Editing a nanobody against a tail fiber assembly protein

The target is a tail fiber assembly protein from Morganellaceae, or possibly one domain of it. The binder, a nanobody, is modelled against a mostly helical site that mixes hydrophobic and polar side chains.

Target sequence: MSNTPHLLLSNANNCIAPLQDAIDLDIATDVEKQKLTEWKKYRVLLNRIDCSVASEIDWPKALK

Starting nanobody: EVQLVESGGGLVQPGGSLRLSCAASGFSEDFNALSWVRQAPGKGLEWVATIPSWTSPPDYVDSVKGRFTISRDNAKKSLYLQMNSLRAEDTAVYYCAKLDLHHVSGPRLYRGQGTLVTVSS

Backbone model:
């Protein structure tokens, strides 16, 4: 598994945590609610990256 | 063909500025999460900044907040990193990364070849 997807997933979790806290405490602004939705969509997609499905990695060939 | 090409790296003195560019081609426009990551000599990858969607504000690693600004130009299909008040510890190869939803088998993450930033007197 490549380091970059794990790095981005870790940072998505860190960005989501305080937004989720604001939602849980019923103090989130409309902007914070929208931000949480977009970061959660992003995290869903990061978790769906499947590096083992094909022989080709999702990186440009030069990065192998 | 999907491509990401970084540019704008170079040698700069501490306190200086650089603007990095990342040109993207061949990607789906349905979801457009864009990131900068970097790798200092002899170190692992470090996350720098992400725009998770075209409508969401970006976020940054604490060490660059207030100094770096990530932005995008959708018409030019380009991602930028404006780097101000550069420090020696910012020396690294900088990569852009883009999540693509093009493929039926699932999302793919692409990363470019990188551009070298050296901050040294």
């Amino acid at each position: 598994m490549s380091n970059t997807p794990h790095l981005l997933l870790s940072n998505a979790n860190n960005c989501i945590a305080p937004l989720q806290d604001a939602i849980d405490l019923d103090i989130a602004t409309d902007v914070e609610k929208q931000k949480l939705t977009e970061w959660k969509k992003y995290r869903v997609l990061l978790n769906r990256i499947d590096c083992s499905v094909a022989s080709e990695i999702d990186w440009p060939k030069a990065l192998k | 063909e999907v491509q990401l090409v970084e540019s704008g790296g170079g040698l700069v003195q501490p306190g200086g500025s650089l603007r990095l560019s990342c040109a993207a081609s061949g990607f789906s426009e349905d979801f457009n999460a864009l990131s900068w990551v970097r790798q200092a000599p002899g170190k692992g990858l470090e996350w720098v900044a992400t725009i998770p969607s075209w409508t969401s504000p970006p976020d940054y690693v604490d060490s660059v907040k207030g100094r770096f600004t990530i932005s995008r130009d959708n018409a030019k299909k380009s991602l930028y990193l404006q780097m101000n008040s550069l420090r020696a510890e910012d020396t690294a190869v900088y990569y852009c990364a883009k999540l693509d939803l093009h493929h039926v088998s699932g999302p793919r993450l692409y990363r470019g070849q990188g551009t070298l930033v050296t901050v040294s007197s």

Nothing here is measured: every structure and outcome is a computed prediction. Residues are numbered sequentially along each chain, not by an antibody scheme. Each candidate is compared with the parent sequence, the best design up to that point.

At the start, binder F31, A33, L99, L101 and P107 gather around target Y42 and L45. Binder P52 rests on target W39, while binder L45, W47, L109 and R111 cover the target's stretch from T4 to N11.

Would A33K, in CDR1, be a gain or a loss for predicted binding?

Result: A large loss. Binder A33 sits against target Y42, and with lysine the nanobody has no reliable placement. A spot that suits a methyl group probably cannot hold a long, charged chain.

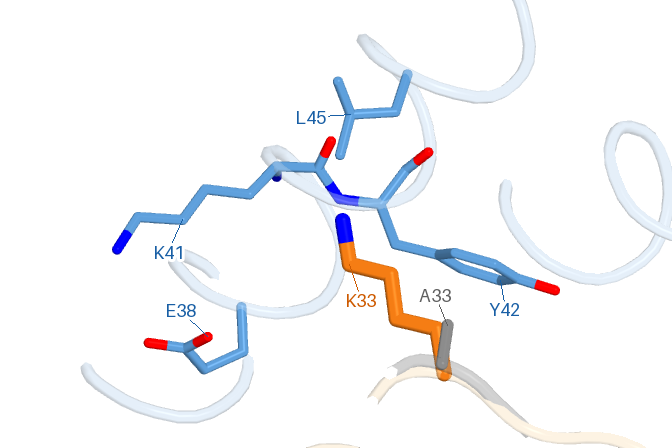
A33K laid onto the parent's pose near target E38, K41, Y42 and L45, with the old side chain gray, the new one orange and target residues blue. Only one of the repeated predictions is pictured each time, with dashes for its possible hydrogen bonds; some don't hold up in repeat predictions, and the text doesn't count them.

Is S53K, in CDR2, expected to be deleterious to binding?

Result: Yes, strongly. Binder S53 has no lasting contact with the target, yet the lysine candidate cannot be placed with confidence. No lost side-chain contact explains this.

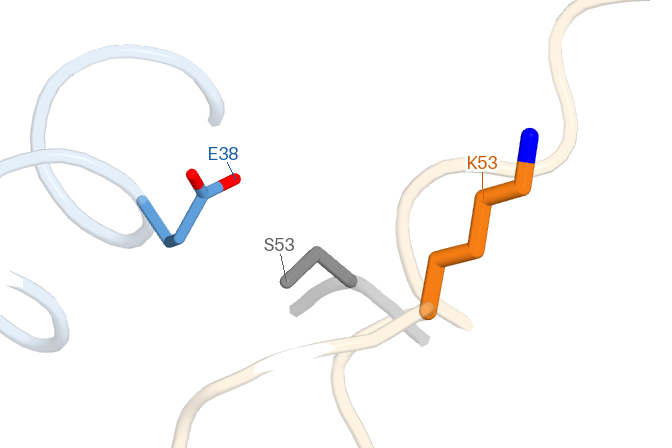
S53K laid onto the parent's pose beside target E38.

Could you say whether S53G is predicted to be a favourable change?

Result: No, unfavourable, though less so than lysine. The binding position again becomes uncertain. Since both lengthening and removing the side chain hurt, a small polar residue may help shape this loop.

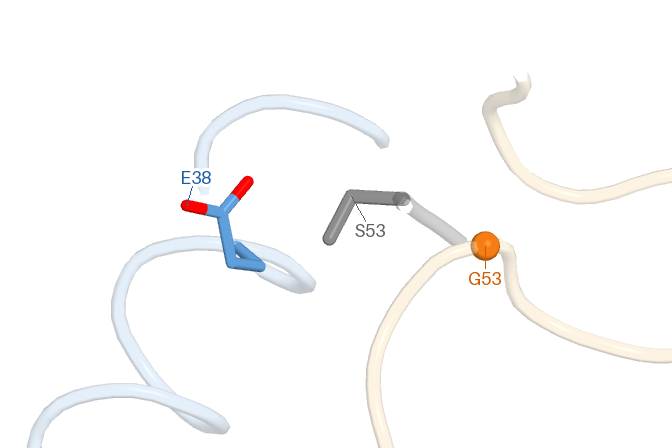
S53G beside target E38.

With T50N, in CDR2, does the modelled binder become less sticky toward the target?

Result: Yes, less sticky. Binder T50 only grazes target W39, and asparagine leaves no dependable arrangement of the complex. Threonine's methyl group may be a better neighbour for the indole ring than a polar amide is.

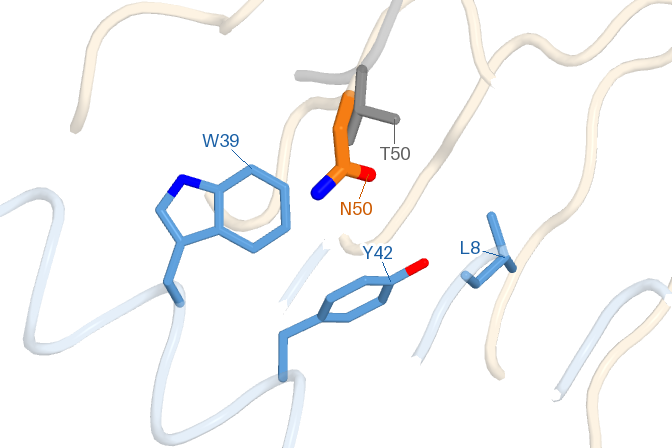
T50N with target L8, W39 and Y42.

Would S35Y, at the end of CDR1, be a computed gain or loss?

Result: A large loss. Binder S35 lies just within reach of target L8 and Y42, and tyrosine gives no convincing fit. The gap is probably too narrow for a ring.

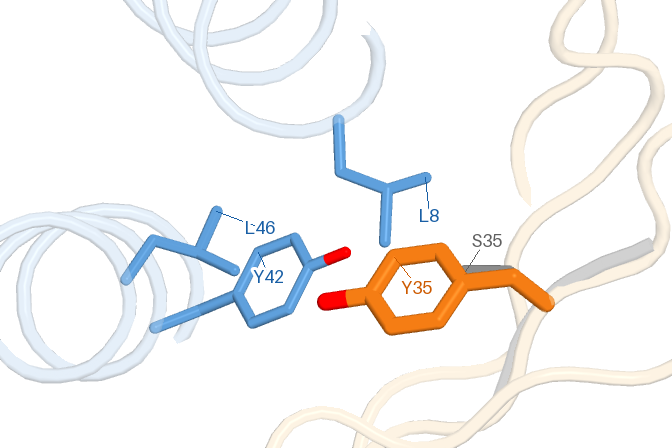
S35Y laid onto the parent's pose near target L8, Y42 and L46.

Is P107H, in CDR3, deleterious to predicted binding?

Result: Yes, severely. Binder P107 leans on target L45 and R48, whereas the histidine candidate finds no settled position. Proline likely supplies both a compact nonpolar surface and a stiff backbone.

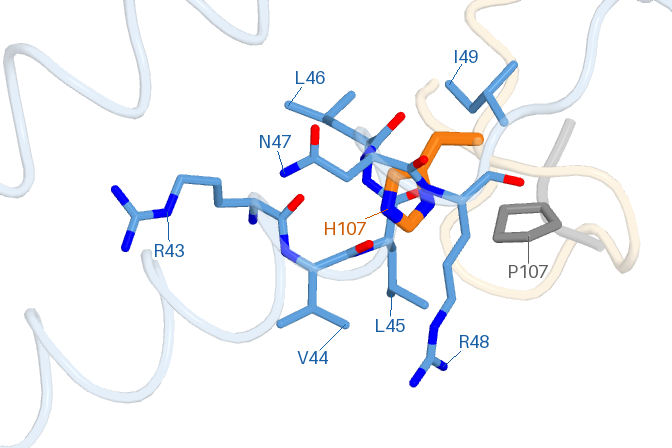
P107H laid onto the parent's pose near target L45, R48 and I49.

Is P52L, in CDR2, a favourable change for modelled binding?

Result: Yes, favourable, and this candidate becomes the parent sequence. Proline touches target W39, while leucine spans target E38, W39 and Y42. Binder T55 and S56 gain hydrogen bonds to target Q34 and E38 respectively, and binder D59 trades its contact with target C15 for a salt bridge to target K35. The longer hydrophobic chain seems to seat the whole loop along the helix.

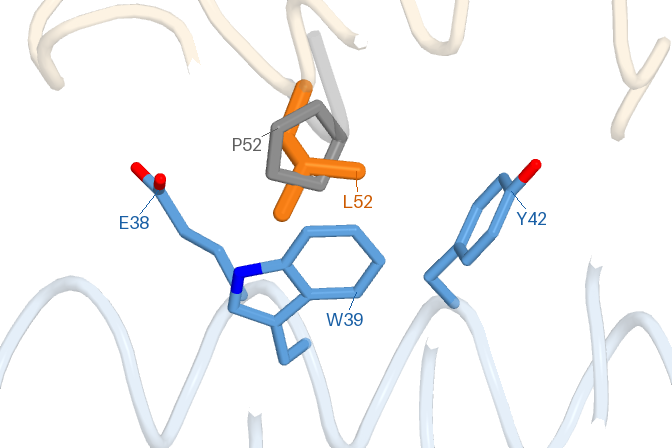
P52L with target E38, W39 and Y42.

With L99I, in CDR3, is the binder expected to become less sticky?

Result: No, about equally sticky, and the parent sequence keeps leucine. Isoleucine retains target Y42, L45 and L46 but not I49, and binder L109 and R111 let go of target W59. Either isomer apparently covers the middle of this hydrophobic patch adequately.

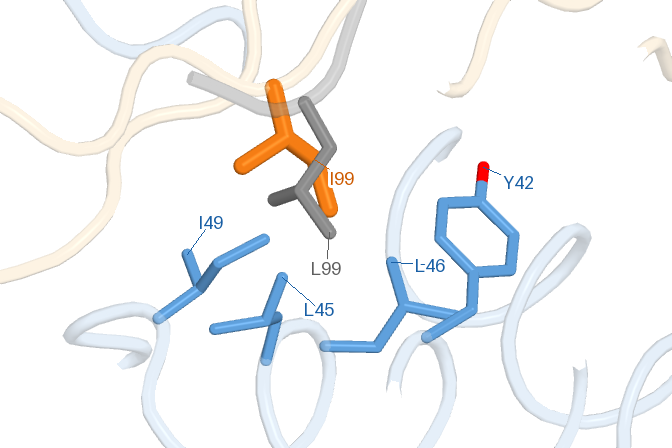
L99I with target Y42, L45, L46 and I49.

Would F31Y, in CDR1, be a gain or a loss for predicted binding?

Result: A large gain, and F31Y joins P52L in the parent sequence. With P52L alone, binder F31 no longer has a steady contact, but tyrosine lies across target K41, Y42 and L45. Binder S35 now meets target L8 and hydrogen bonds to target Y42, and binder S105 bonds to target D50, although binder R111 leaves target W59. The hydroxyl may help the ring settle on a partly polar surface, but no hydrogen bond from it to the target appears.

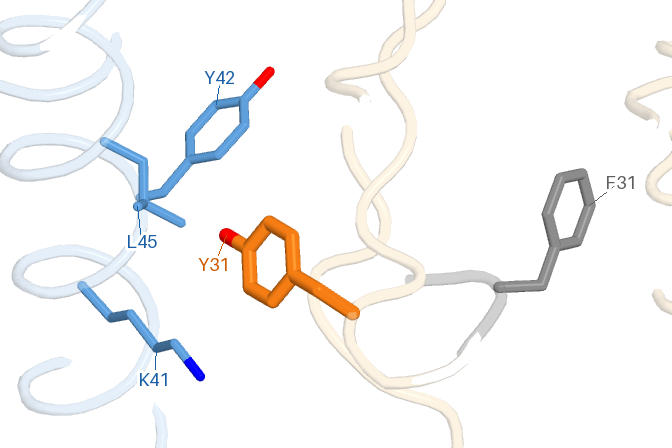
F31Y near target K41, Y42 and L45, with the old binder laid onto the new pose.

Is L109K, in CDR3, predicted to be deleterious?

Result: Yes, highly. Binder L109 nestles among target T4, P5, L8 and I49, and with lysine no trustworthy complex emerges. The likely cost is burying a charge in mostly nonpolar surroundings.

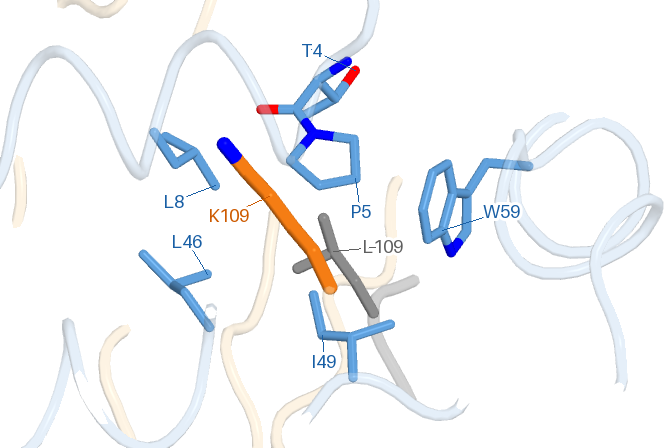
L109K laid onto the parent's pose near target T4, P5, L8 and I49.

Could you say whether P58L, in CDR2, favours computed binding?

Result: No, it is very unfavourable. Binder P58 only brushes target K35. Leucine reaches target W39 and binder W54 meets target E38, but the nanobody shifts and its Y31 loses target K41, Y42 and L45. The new contacts seem a poor exchange for those of the tyrosine.

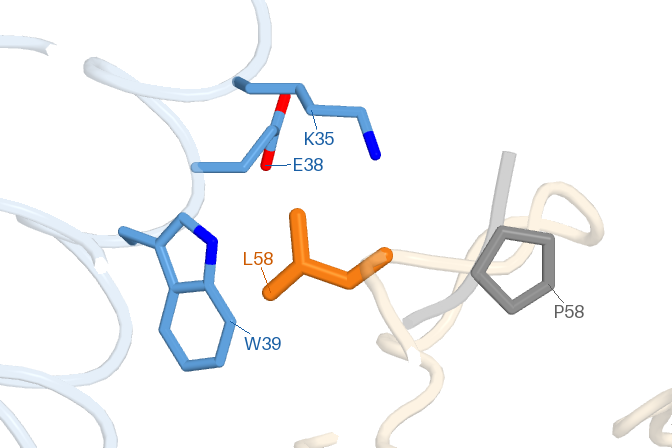
P58L with target K35, E38 and W39.

With Y31K, does the modelled binder become less sticky?

Result: Yes, far less sticky. Lysine keeps none of tyrosine's hold on target K41, Y42 and L45, and binder S105 and the P107 backbone lose their hydrogen bonds to target D50. A flexible chain probably cannot replace the flat ring, and its charge may be unwelcome near target K41.

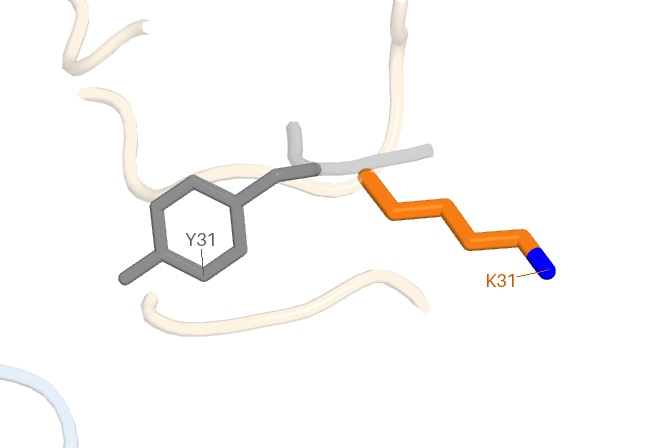
Y31K with the old binder laid onto the new pose and no target residue near enough to draw.

Would S35F be a predicted gain or loss?

Result: A large loss. Binder S35 now touches target L8 and hydrogen bonds to target Y42, while phenylalanine leaves the placement unresolved. Tyrosine fares similarly despite having a hydroxyl, which points to bulk as the shared problem.

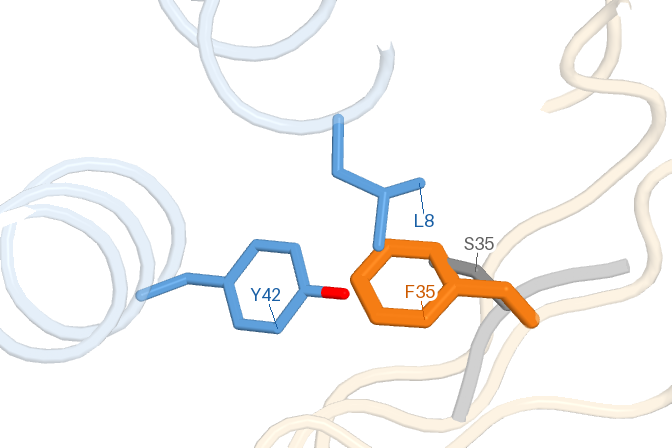
S35F laid onto the parent's pose near target L8 and Y42.

Is S105Q, in CDR3, deleterious to computed binding?

Result: No, it is roughly neutral, and the parent sequence keeps serine. Glutamine makes no steady contact, and the hydrogen bonds from binder S105 and the P107 backbone to target D50 both disappear. Those bonds therefore seem to contribute little by themselves.

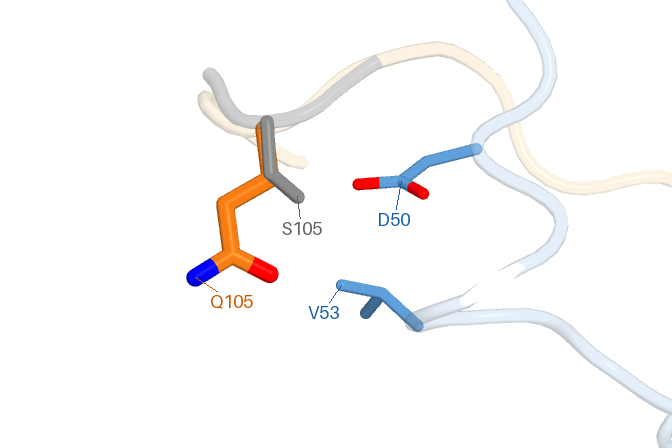
S105Q with target D50 and V53.

Is Y110W, in CDR3, expected to be a favourable change?

Result: No, unfavourable. Binder Y110 has no stable contact in the parent, whereas tryptophan reaches target D58, W59 and P60. Binder R108 adds a salt bridge to target D58 and binder R111 meets target I57, while the bonds to target D50 vanish. Since S105Q sheds those same bonds harmlessly, the contacts do not explain the decline.

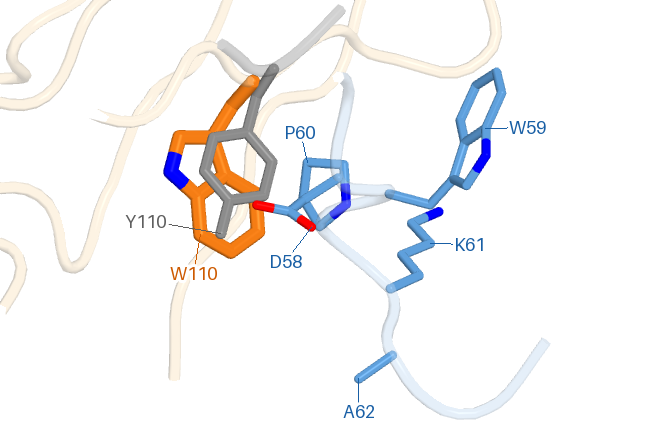
Y110W with target D58, W59 and P60.

With Y31R, is the binder predicted to become less sticky?

Result: Yes, much less sticky. Like lysine, arginine fails to stay on target K41, Y42 and L45, and the CDR3 bonds to target D50 go too. Since phenylalanine also trails tyrosine, this position seems to prefer an uncharged ring with a polar tip.

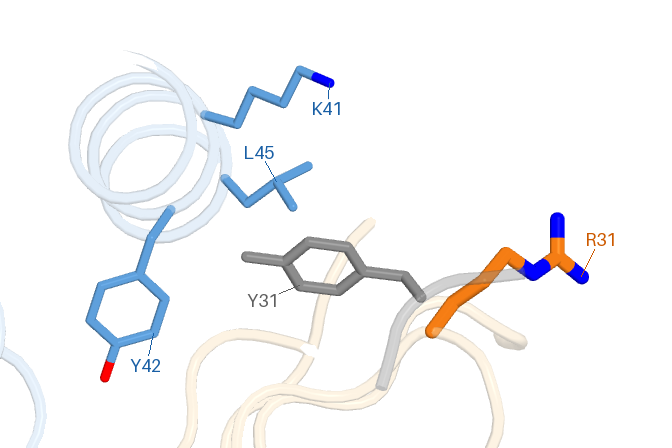
Y31R with target K41, Y42 and L45.

Would G106F, in CDR3, be a gain or a loss for modelled binding?

Result: A large loss. Binder G106 skims target R48 and D50, and phenylalanine finds no lasting partner. The nanobody moves, bringing its V104 to target L45 and R48 but taking its Y31 off target K41, Y42 and L45. Glycine may permit a close approach or a turn that a bulky residue prevents.

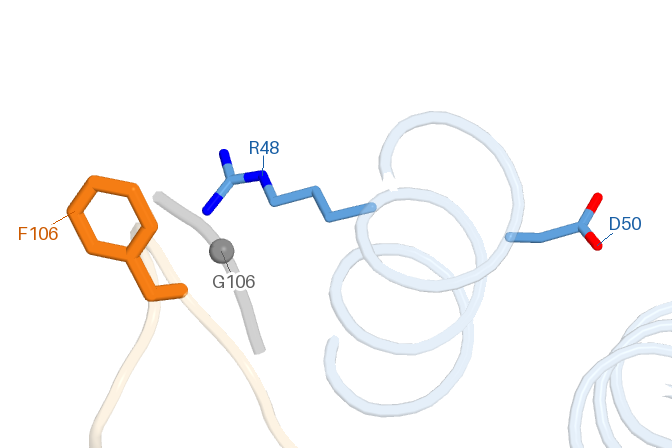
G106F with target R48 and D50.

Is A97L, at the base of CDR3, deleterious to predicted binding?

Result: Yes, very. Alanine only just reaches target T4 and L8, and leucine presses on both. However, binder S35 loses target L8, binder V37 loses target L7, and binder S105 loses its bond to target D50. The larger chain probably props the neighbouring surfaces apart.

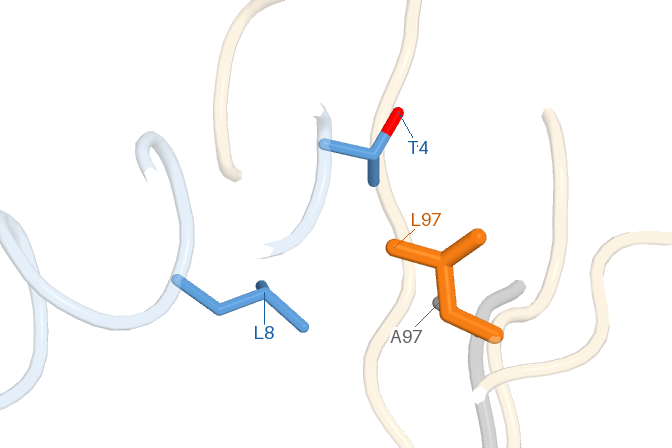
A97L with target T4 and L8.

The best design overall carries F31Y/P52L. It is predicted to bind far better than the starting nanobody, and its interface is modelled with confidence.

Final nanobody: EVQLVESGGGLVQPGGSLRLSCAASGFSEDYNALSWVRQAPGKGLEWVATILSWTSPPDYVDSVKGRFTISRDNAKKSLYLQMNSLRAEDTAVYYCAKLDLHHVSGPRLYRGQGTLVTVSS

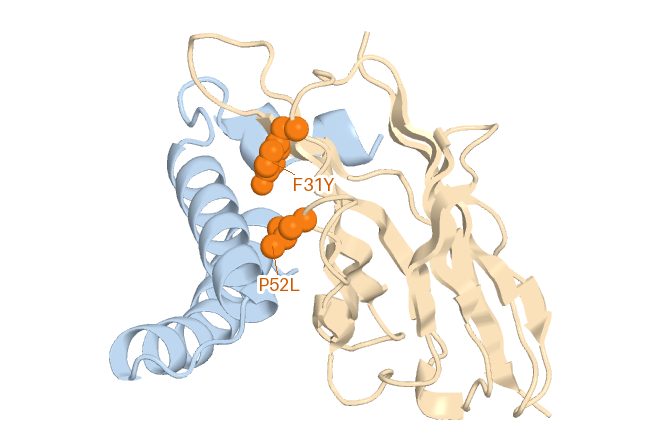
The whole final complex, with the target pale blue, the binder pale orange and the F31Y/P52L side chains as orange spheres.

What does this target want from a binder?

The predictions favour aromatic and aliphatic cover for the target helix that bears W39, Y42 and L45. That means tyrosine at binder position 31, leucine at 52, leucine or isoleucine at 99, and proline at 107. Binder L109 and the framework residues V37, L45 and W47 extend the nonpolar surface over target T4, L7 and L8. Polar CDR2 residues complete the modelled fit: binder S53 and S56 hydrogen bond to target E38, binder T55 bonds to target Q34, and binder D59 pairs with target K35. The bonds to target D50 appear dispensable.

The predictions also favour keeping binder A33, S35, A97 and G106 small, and leaving binder T50, S53, P58 and Y110 as they are. They argue against positive side chains at binder positions 31, 33, 53 and 109, against rings at 35 and 106, and against added bulk that wins a local contact while displacing binder Y31 or S35.